Interviewer: How does a small helical protein grip a sheet of mostly greasy side chains, with a few charged and polar groups at its edges? That is the problem posed by our target, a cupin domain-containing protein from unclassified Candidatus Rokubacteria.

The target sequence is: MRIRVKDHAKLQPDKMAKIALATTARAQLDLYCVAPGQDQKPHTHEDQDKFYVVLEGRGRFRLGAVEHILDVGDALVAPAGVEHGLVNDGAAPLLVLVVVTPPPPHA

The starting binder, a 68-residue minibinder, is: HMSESQFSDEDLRAMIAMIEEAIRILRRLLRRGAEGLSPEQRRMIEALISILEEFRAWFEEERRRLQQ

Predicted complex (target, then binder):
Amino acid sequence: MRIRVKDHAKLQPDKMAKIALATTARAQLDLYCVAPGQDQKPHTHEDQDKFYVVLEGRGRFRLGAVEHILDVGDALVAPAGVEHGLVNDGAAPLLVLVVVTPPPPHA
Amino acid sequence: HMSESQFSDEDLRAMIAMIEEAIRILRRLLRRGAEGLSPEQRRMIEALISILEEFRAWFEEERRRLQQ
């Protein structure tokens, strides 16, 4: 069965959309919807790992001082304590499934 | 307190499909990773698949509730 991920994505004009899909005791699941030119500014999670799985498009992902170009079918881990961010410097939407584990504090 | 904003059945199916695609990607990486993944990377990917399977189950249950 094939479903076009972009048909269910929500792009925002001013900044990338971060859609909270679900949270369990083990993790939080988000969908990042990143229009061309949008980014998530570099930041660090002291107590959580973040996993990226690219479902559509291409992006430039920063881990510390290193950048990775990820396409559909690529995955990346941003471990706790490592600065990370991303930018869609391409011409098409970037859709990334994101898992943060353990889940962020309850607020 | 319960949220009034819920995903439709169509949205839930799409989310399940996204999770399944992510699992397929990760399993492919594990198959290839016998030659290119560290043991730590393998463990992280396996844990991620386990977490995604839990999310898939959550969305499947939500679909069942929505259809009642």
């Amino acid at each position: 069965m094939r479903i076009r991920v972009k048909d269910h994505a929500k792009l925002q004009p001013d900044k990338m959309a971060k859609i909270a899909l679900a949270t369990t005791a083990r993790a939080q699941l988000d969908l990042y919807c990143v229009a061309p030119g949008q980014d998530q500014k570099p930041h660090t999670h002291e107590d959580q790992d973040k996993f990226y799985v690219v479902l559509e498009g291409r992006g430039r992902f920063r881990l510390g001082a290193v950048e990775h170009i990820l396409d559909v079918g690529d995955a990346l881990v941003a471990p706790a304590g490592v600065e990370h961010g991303l930018v869609n410097d391409g011409a098409a939407p970037l859709l990334v499934l994101v898992v943060v584990t353990p889940p962020p504090p309850h607020a | 307190h319960m949220s009034e904003s819920q995903f439709s059945d169509e949205d839930l199916r799409a989310m399940i499909a996204m999770i399944e695609e992510a699992i397929r990607i990760l399993r492919r990486l594990l198959r290839r990773g016998a030659e290119g993944l560290s043991p730590e990377q393998r463990r992280m990917i396996e844990a991620l698949i386990s977490i995604l399977e839990e999310f898939r189950a959550w969305f499947e249950e939500e679909r069942r509730r929505l259809q009642q």

Designer: It lays two helices against that sheet. All the structures and outcomes here are computed predictions, untested by experiment. Each variant is compared with the parent sequence, meaning the best design so far.

Interviewer: Binder Ser50, in the second helix, hydrogen-bonds to target Arg26. Say whether Ser50Thr raises binding.

Designer: It doesn't; predicted binding is flat, so the parent sequence stays. Threonine makes no stable contact with the target, which suggests that hydrogen bond contributes little.

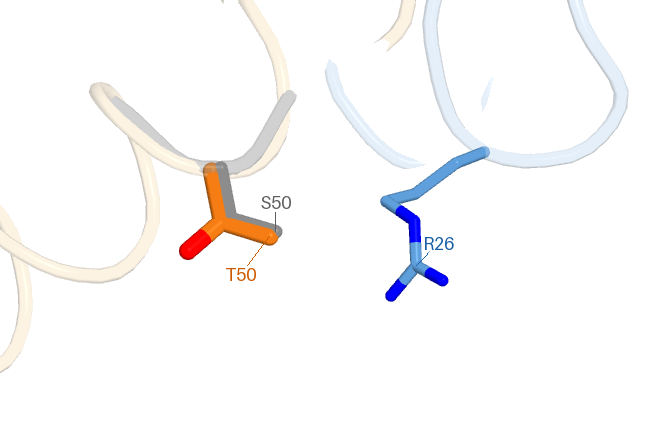
Ser50Thr beside target Arg26, with the old side chain gray, the new one orange and target residues blue. Only one of the repeated predictions is pictured each time, with dashes for its possible hydrogen bonds; the discussion ignores those that don't recur across predictions.

Interviewer: Binder Phe55 lies against target Ala22 to Thr24 and Ala27 to Leu29. Binder Glu10 grazes target His8, and binder Leu52 grazes target Leu29, Leu97 and Val99. Would Glu10Gln, Leu52Ile and Phe55Tyr together change binding?

Designer: Yes, it is predicted to be far weaker. Tyrosine hydrogen-bonds to the backbone of target Ala27 but loses Ala22, Thr23 and Gln28. Its hydroxyl may displace the ring, though the other edits could share the blame.

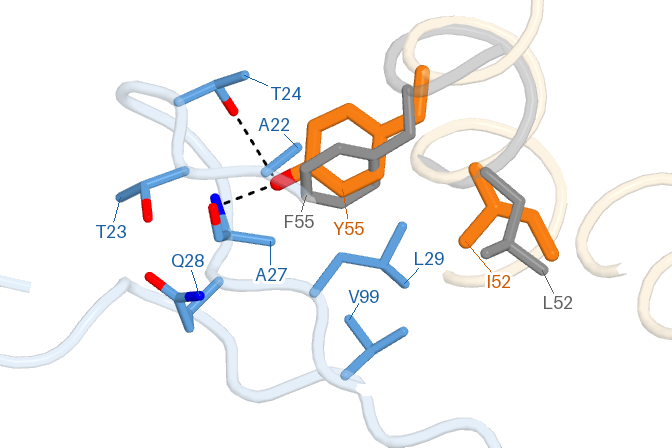
Phe55Tyr and Leu52Ile, with target Ala22, Thr24, Ala27, Leu29 and Val99.

Interviewer: In the first helix, Ala14 touches target His8, and Met18 touches target Val5, Leu31 and Leu55. Binder Glu54 meets target Thr24 and Arg26. Is the binder improved by Ala14Ser, Met18Ile and Glu54Asp?

Designer: It appears not; modelled binding worsens. Serine hydrogen-bonds to target His8 and aspartate keeps the Arg26 salt bridge, but isoleucine trades Leu31 and Leu55 for Leu97. Perhaps a branched side chain cannot match methionine's reach.

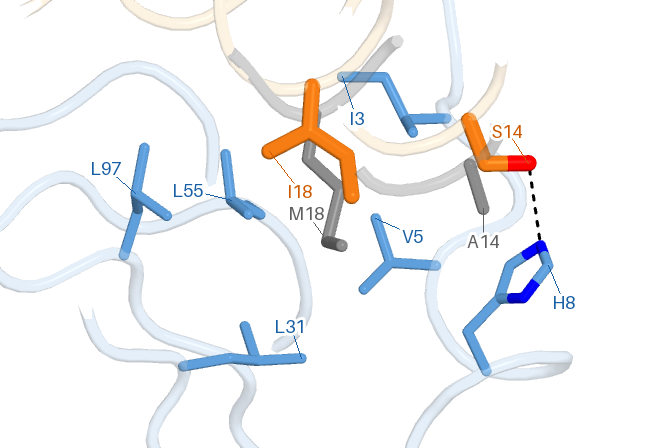
Met18Ile and Ala14Ser, with target Val5, His8, Leu31, Leu55 and Leu97.

Interviewer: Binder Leu48, in the second helix, rests on target Phe51 and Val99. What would you expect from Leu48Phe?

Designer: Weaker binding, likely. The ring reaches further, touching target Asp49, Lys50, Val77 and Thr101 too, but binder Met18 and Phe59 lose contacts elsewhere. The bulk may prop the helices out of position.

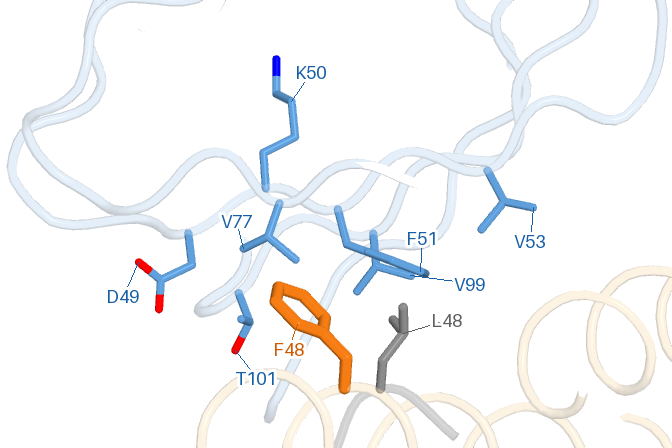
Leu48Phe, with target Asp49, Phe51, Val77, Val99 and Thr101.

Interviewer: Which direction does binding move if that leucine shrinks, in Leu48Ala?

Designer: Upward, in the prediction, and this becomes the parent sequence. Alanine keeps target Phe51, while binder Ile51 picks up target Val99 and binder Met44 gains target Asp49 and Pro79. Given the phenylalanine result, I infer that a small residue lets the helix settle closer.

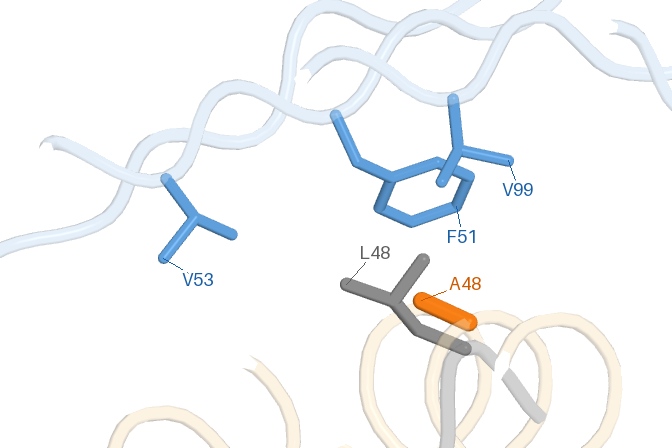
Leu48Ala, with target Phe51, Val53 and Val99.

Interviewer: Binder Met18 sits on its hydrophobic patch, and binder Ile51 touches target Arg26, Ala27, Val99 and Thr101. Say whether Met18Asn with Ile51Thr raises binding.

Designer: It doesn't; it lowers predicted binding sharply. The binder cannot be placed reliably, so there are no new contacts to interpret. Shorter, polar side chains probably suit these greasy spots poorly, though their effects can't be separated.

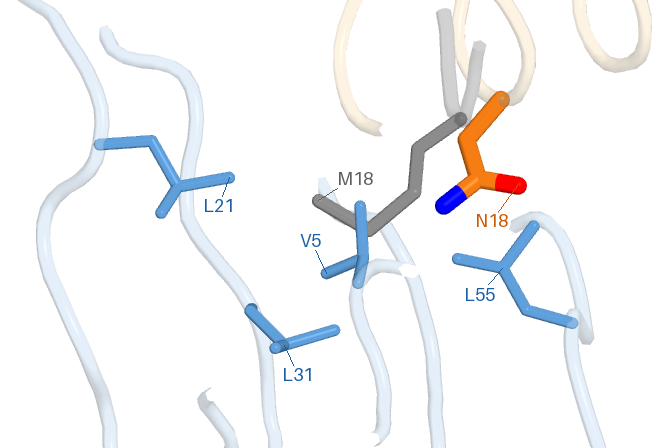
Met18Asn, with target Val5, Leu21, Leu31 and Leu55.

Interviewer: On the first helix, Ala17 touches target Ile3 and Ile19 touches target Leu29. Would Ala17Tyr with Ile19Phe bind any differently?

Designer: Yes, much more weakly, by prediction. Tyrosine meets target Val5 instead, phenylalanine stays on target Leu29, and binder Phe55 loses target Gln28. One or both rings may be too bulky.

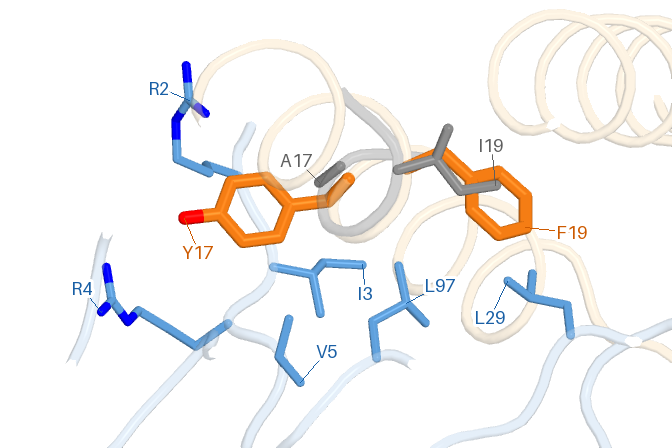
Ile19Phe and Ala17Tyr, with target Ile3, Val5 and Leu29.

Interviewer: Binder Ile25, further along that helix, sits against target Val53 and Gly73. Is the binder improved by Ile25Trp?

Designer: It appears not; computed binding worsens greatly. Tryptophan keeps target Gly73 but loses Val53. The broad ring probably cannot enter the space that isoleucine fills.

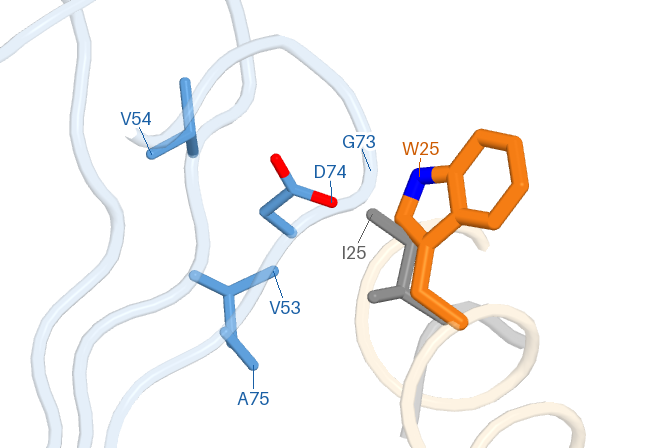
Ile25Trp, with target Val53, Gly73 and Asp74.

Interviewer: Binder Glu21 leans on target Leu55, and binder Ala47 just brushes target Arg26. What would you expect from Glu21Gln with Ala47Glu?

Designer: Stronger binding, probably, and both edits enter the parent sequence. Glutamine stays against target Leu55 and hydrogen-bonds to its backbone; a neutral amide can donate a hydrogen bond where a carboxylate cannot. The new glutamate lies near target Asp49, a like charge, so glutamine seems the likelier help, though neither edit is tried alone.

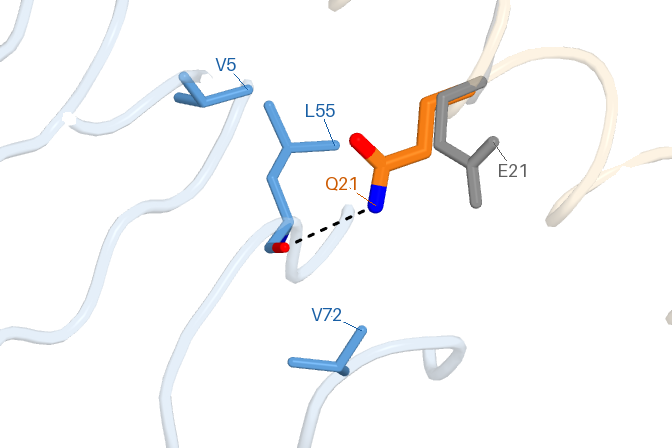
Glu21Gln, with target Val5, Leu55 and Val72.

Interviewer: Binder Arg13 touches target Ile3, and binder Met18 still spans target Val5, Leu31 and Leu55. Which direction does binding move with Arg13Trp and Met18Leu?

Designer: Downward, as modelled. Tryptophan finds no lasting contact, leucine keeps only target Leu55, and the first helix loses its hold on target His8. Being hydrophobic may not be enough at position 18.

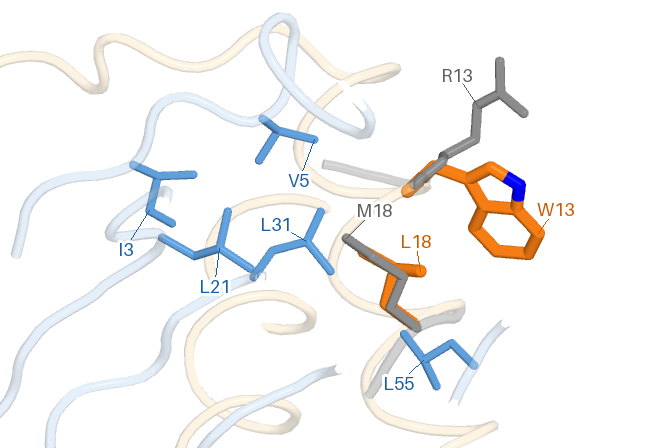
Met18Leu and Arg13Trp, with target Ile3, Val5, Leu31 and Leu55.

Interviewer: Binder Phe7, in a loop, grazes target Leu21, and binder Ile25 now touches target Val53, Gly73 and Asp74. Say whether Phe7Leu with Ile25Leu raises binding.

Designer: It doesn't; predicted binding falls steeply. Binder Leu7 has no stable contact, and binder Leu25 loses target Asp74. Such modest contact changes don't explain so large a drop.

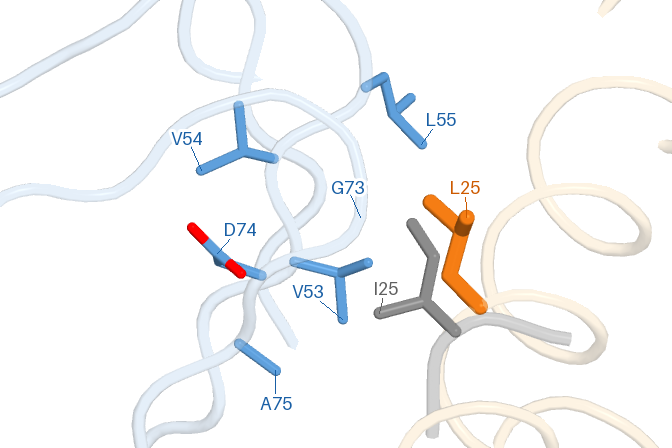
Ile25Leu, with target Val53, Gly73 and Asp74.

Interviewer: Next to Ile25, binder Leu26 also rests on target Val53. Would Ile25Val with Leu26Val change binding?

Designer: Yes, it is expected to weaken. Binder Val25 keeps isoleucine's partners, but binder Val26 only skims target Val53, and contacts with target His8 are lost. Shorter side chains may leave this patch underfilled.

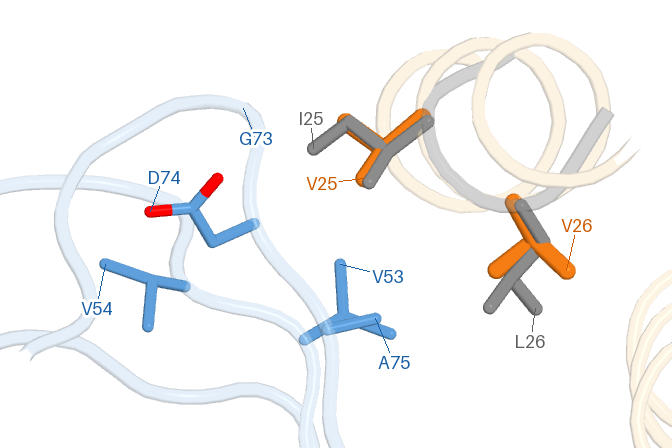
Ile25Val and Leu26Val, with target Val53, Gly73 and Asp74.

Interviewer: Binder Glu10 now rests on target His8, Ile25 has the same partners, and binder Ile45 grazes target Phe51 and Val77. Is the binder improved by Glu10Leu, Ile25Trp and Ile45Arg?

Designer: It appears not; predicted binding worsens. Leucine only brushes the target and arginine has no steady partner. Tryptophan again misses target Val53, touching Leu55, Val72 and Gly73, and may crowd out binder Gln21, which loses its hydrogen bond.

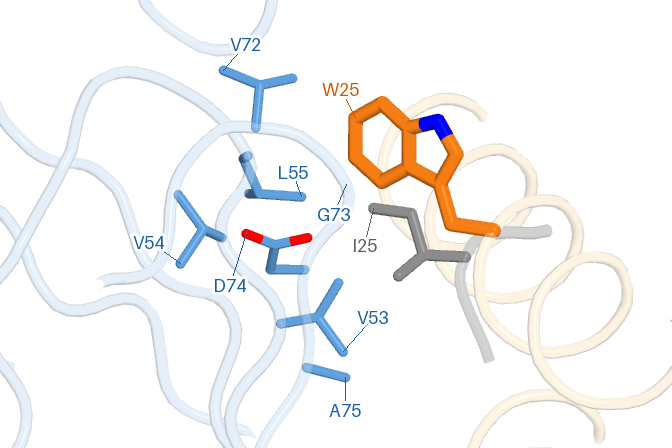
Ile25Trp, with target Val53, Leu55, Val72 and Gly73.

Interviewer: Binder Asp11 hydrogen-bonds to target His8, and binder Leu52 touches target Val99. What would you expect from Asp11Thr with Leu52Trp?

Designer: Much weaker binding, likely. Threonine keeps the hydrogen bond, and tryptophan adds target Leu29, Val53 and Leu97. But binder Met18 loses target Leu31, and binder Gln21 loses its hydrogen bond, so the ring may wedge the first helix aside.

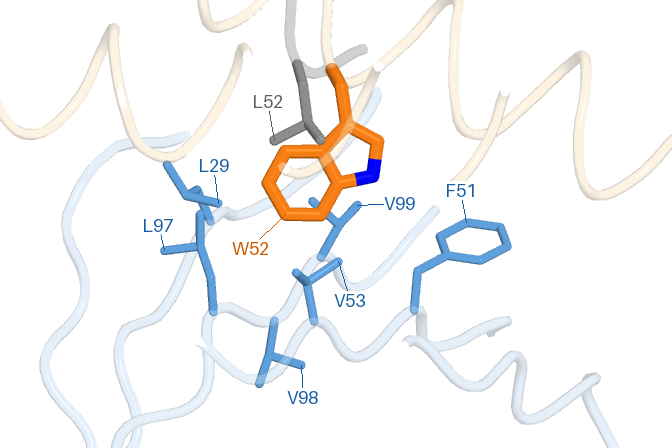
Leu52Trp, with target Leu29, Val53, Leu97 and Val99.

Interviewer: Binder Glu40, in the second helix, has no regular partner on the target. Which direction does binding move with Glu40Arg?

Designer: Nowhere; the prediction stays flat, and the edit is dropped. Arginine merely grazes target Pro79, probably too peripheral for the charge reversal to matter.

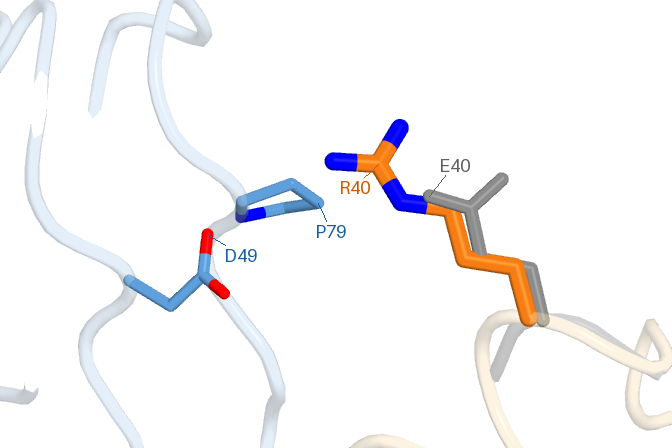
Glu40Arg, with target Asp49 and Pro79.

Interviewer: Binder Met2 and Glu4, in the opening loop, make no stable target contact, while Ile19 touches target Leu29. Say whether Met2Pro, Glu4Leu and Ile19Val raise binding.

Designer: They do, in the prediction, and all three join the parent sequence. Proline brushes target Thr23, leucine brushes target Ala22, and valine lightly meets target Leu29 and Leu97. Valine might relieve crowding, but these faint contacts don't explain the gain or single out an edit.

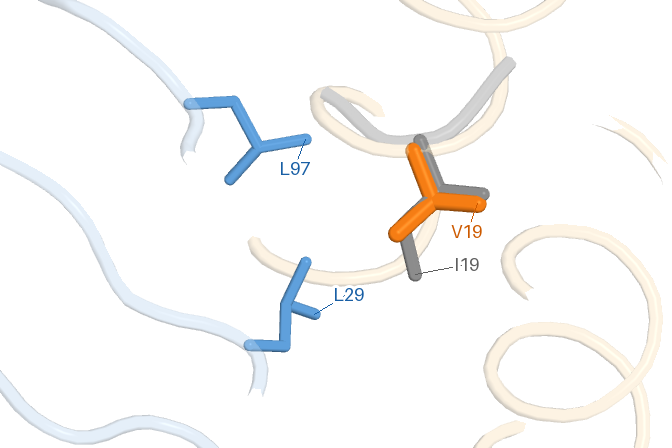
Ile19Val, with target Leu29 and Leu97.

Interviewer: Binder Glu46 and Glu53, in the second helix, have no steady target contacts. Would Glu46Arg with Glu53Gln bind any differently?

Designer: No, essentially no differently as modelled, so neither is kept. The replacements don't engage the target either, and presumably face solvent.

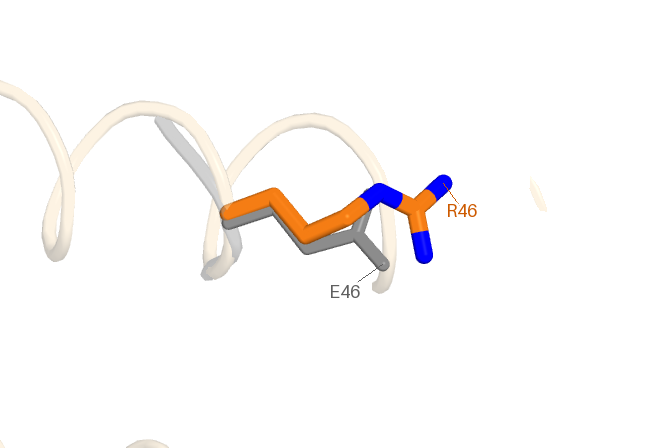
Glu46Arg, with no target residue near enough to draw.

Interviewer: Binder Ala14 touches target His8, binder Leu29 touches target Ala75, and binder Arg32 has no stable target contact. Is the binder improved by Ala14Glu, Leu29Met and Arg32Glu?

Designer: It appears not; predicted binding hardly changes, and the parent sequence stands. Binder Glu14 swaps target His8 for Arg4 and Val5, hydrogen-bonding to the latter's backbone, perhaps an even trade. Methionine keeps target Ala75, and binder Glu32 stays unengaged.

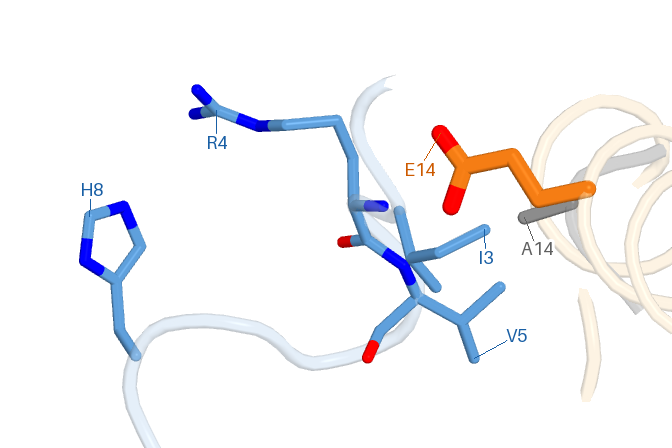
Ala14Glu, with target Arg4, Val5 and His8.

Interviewer: Which design comes out best overall?

Designer: The one carrying Met2Pro, Glu4Leu, Ile19Val, Glu21Gln, Ala47Glu and Leu48Ala. It is predicted to bind far better than the start, with a confidently modelled interface.

Its sequence is: HPSLSQFSDEDLRAMIAMVEQAIRILRRLLRRGAEGLSPEQRRMIEEAISILEEFRAWFEEERRRLQQ

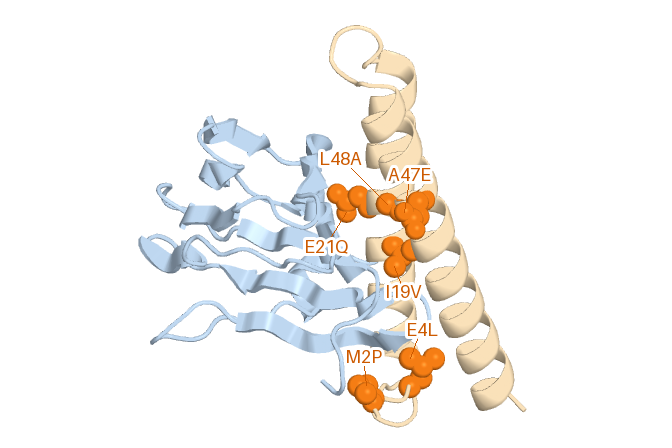
The final complex, with the target pale blue, the binder pale orange and side chains that differ from the start as orange spheres.

Interviewer: So what does this target want from a binder?

Designer: The predictions favor closely fitted hydrophobic side chains. On the first helix, that means flexible Met18 across target Val5, Leu31 and Leu55, and Ile25 and Leu26 on target Val53. Gln21 adds a neutral hydrogen bond to the backbone of target Leu55.

On the second helix, they favor Met44 and a small Ala48 over target Phe51, Ile51 and Leu52 on target Val99, and Phe55 along the stretch from target Ala22 to Leu29. Binder Glu54 pairs with target Arg26 at the rim. Much of this rests on grouped edits or contacts alone; the preferences for alanine at 48 and isoleucine over tryptophan at 25 are the most direct.

They disfavor large rings at binder positions 25 and 48, and probably 19 and 52, along with polar replacements at 18 or 51. Charge changes away from the interface do little. Extra contacts from a bulky residue appear to be a poor bargain when its neighbors lose theirs.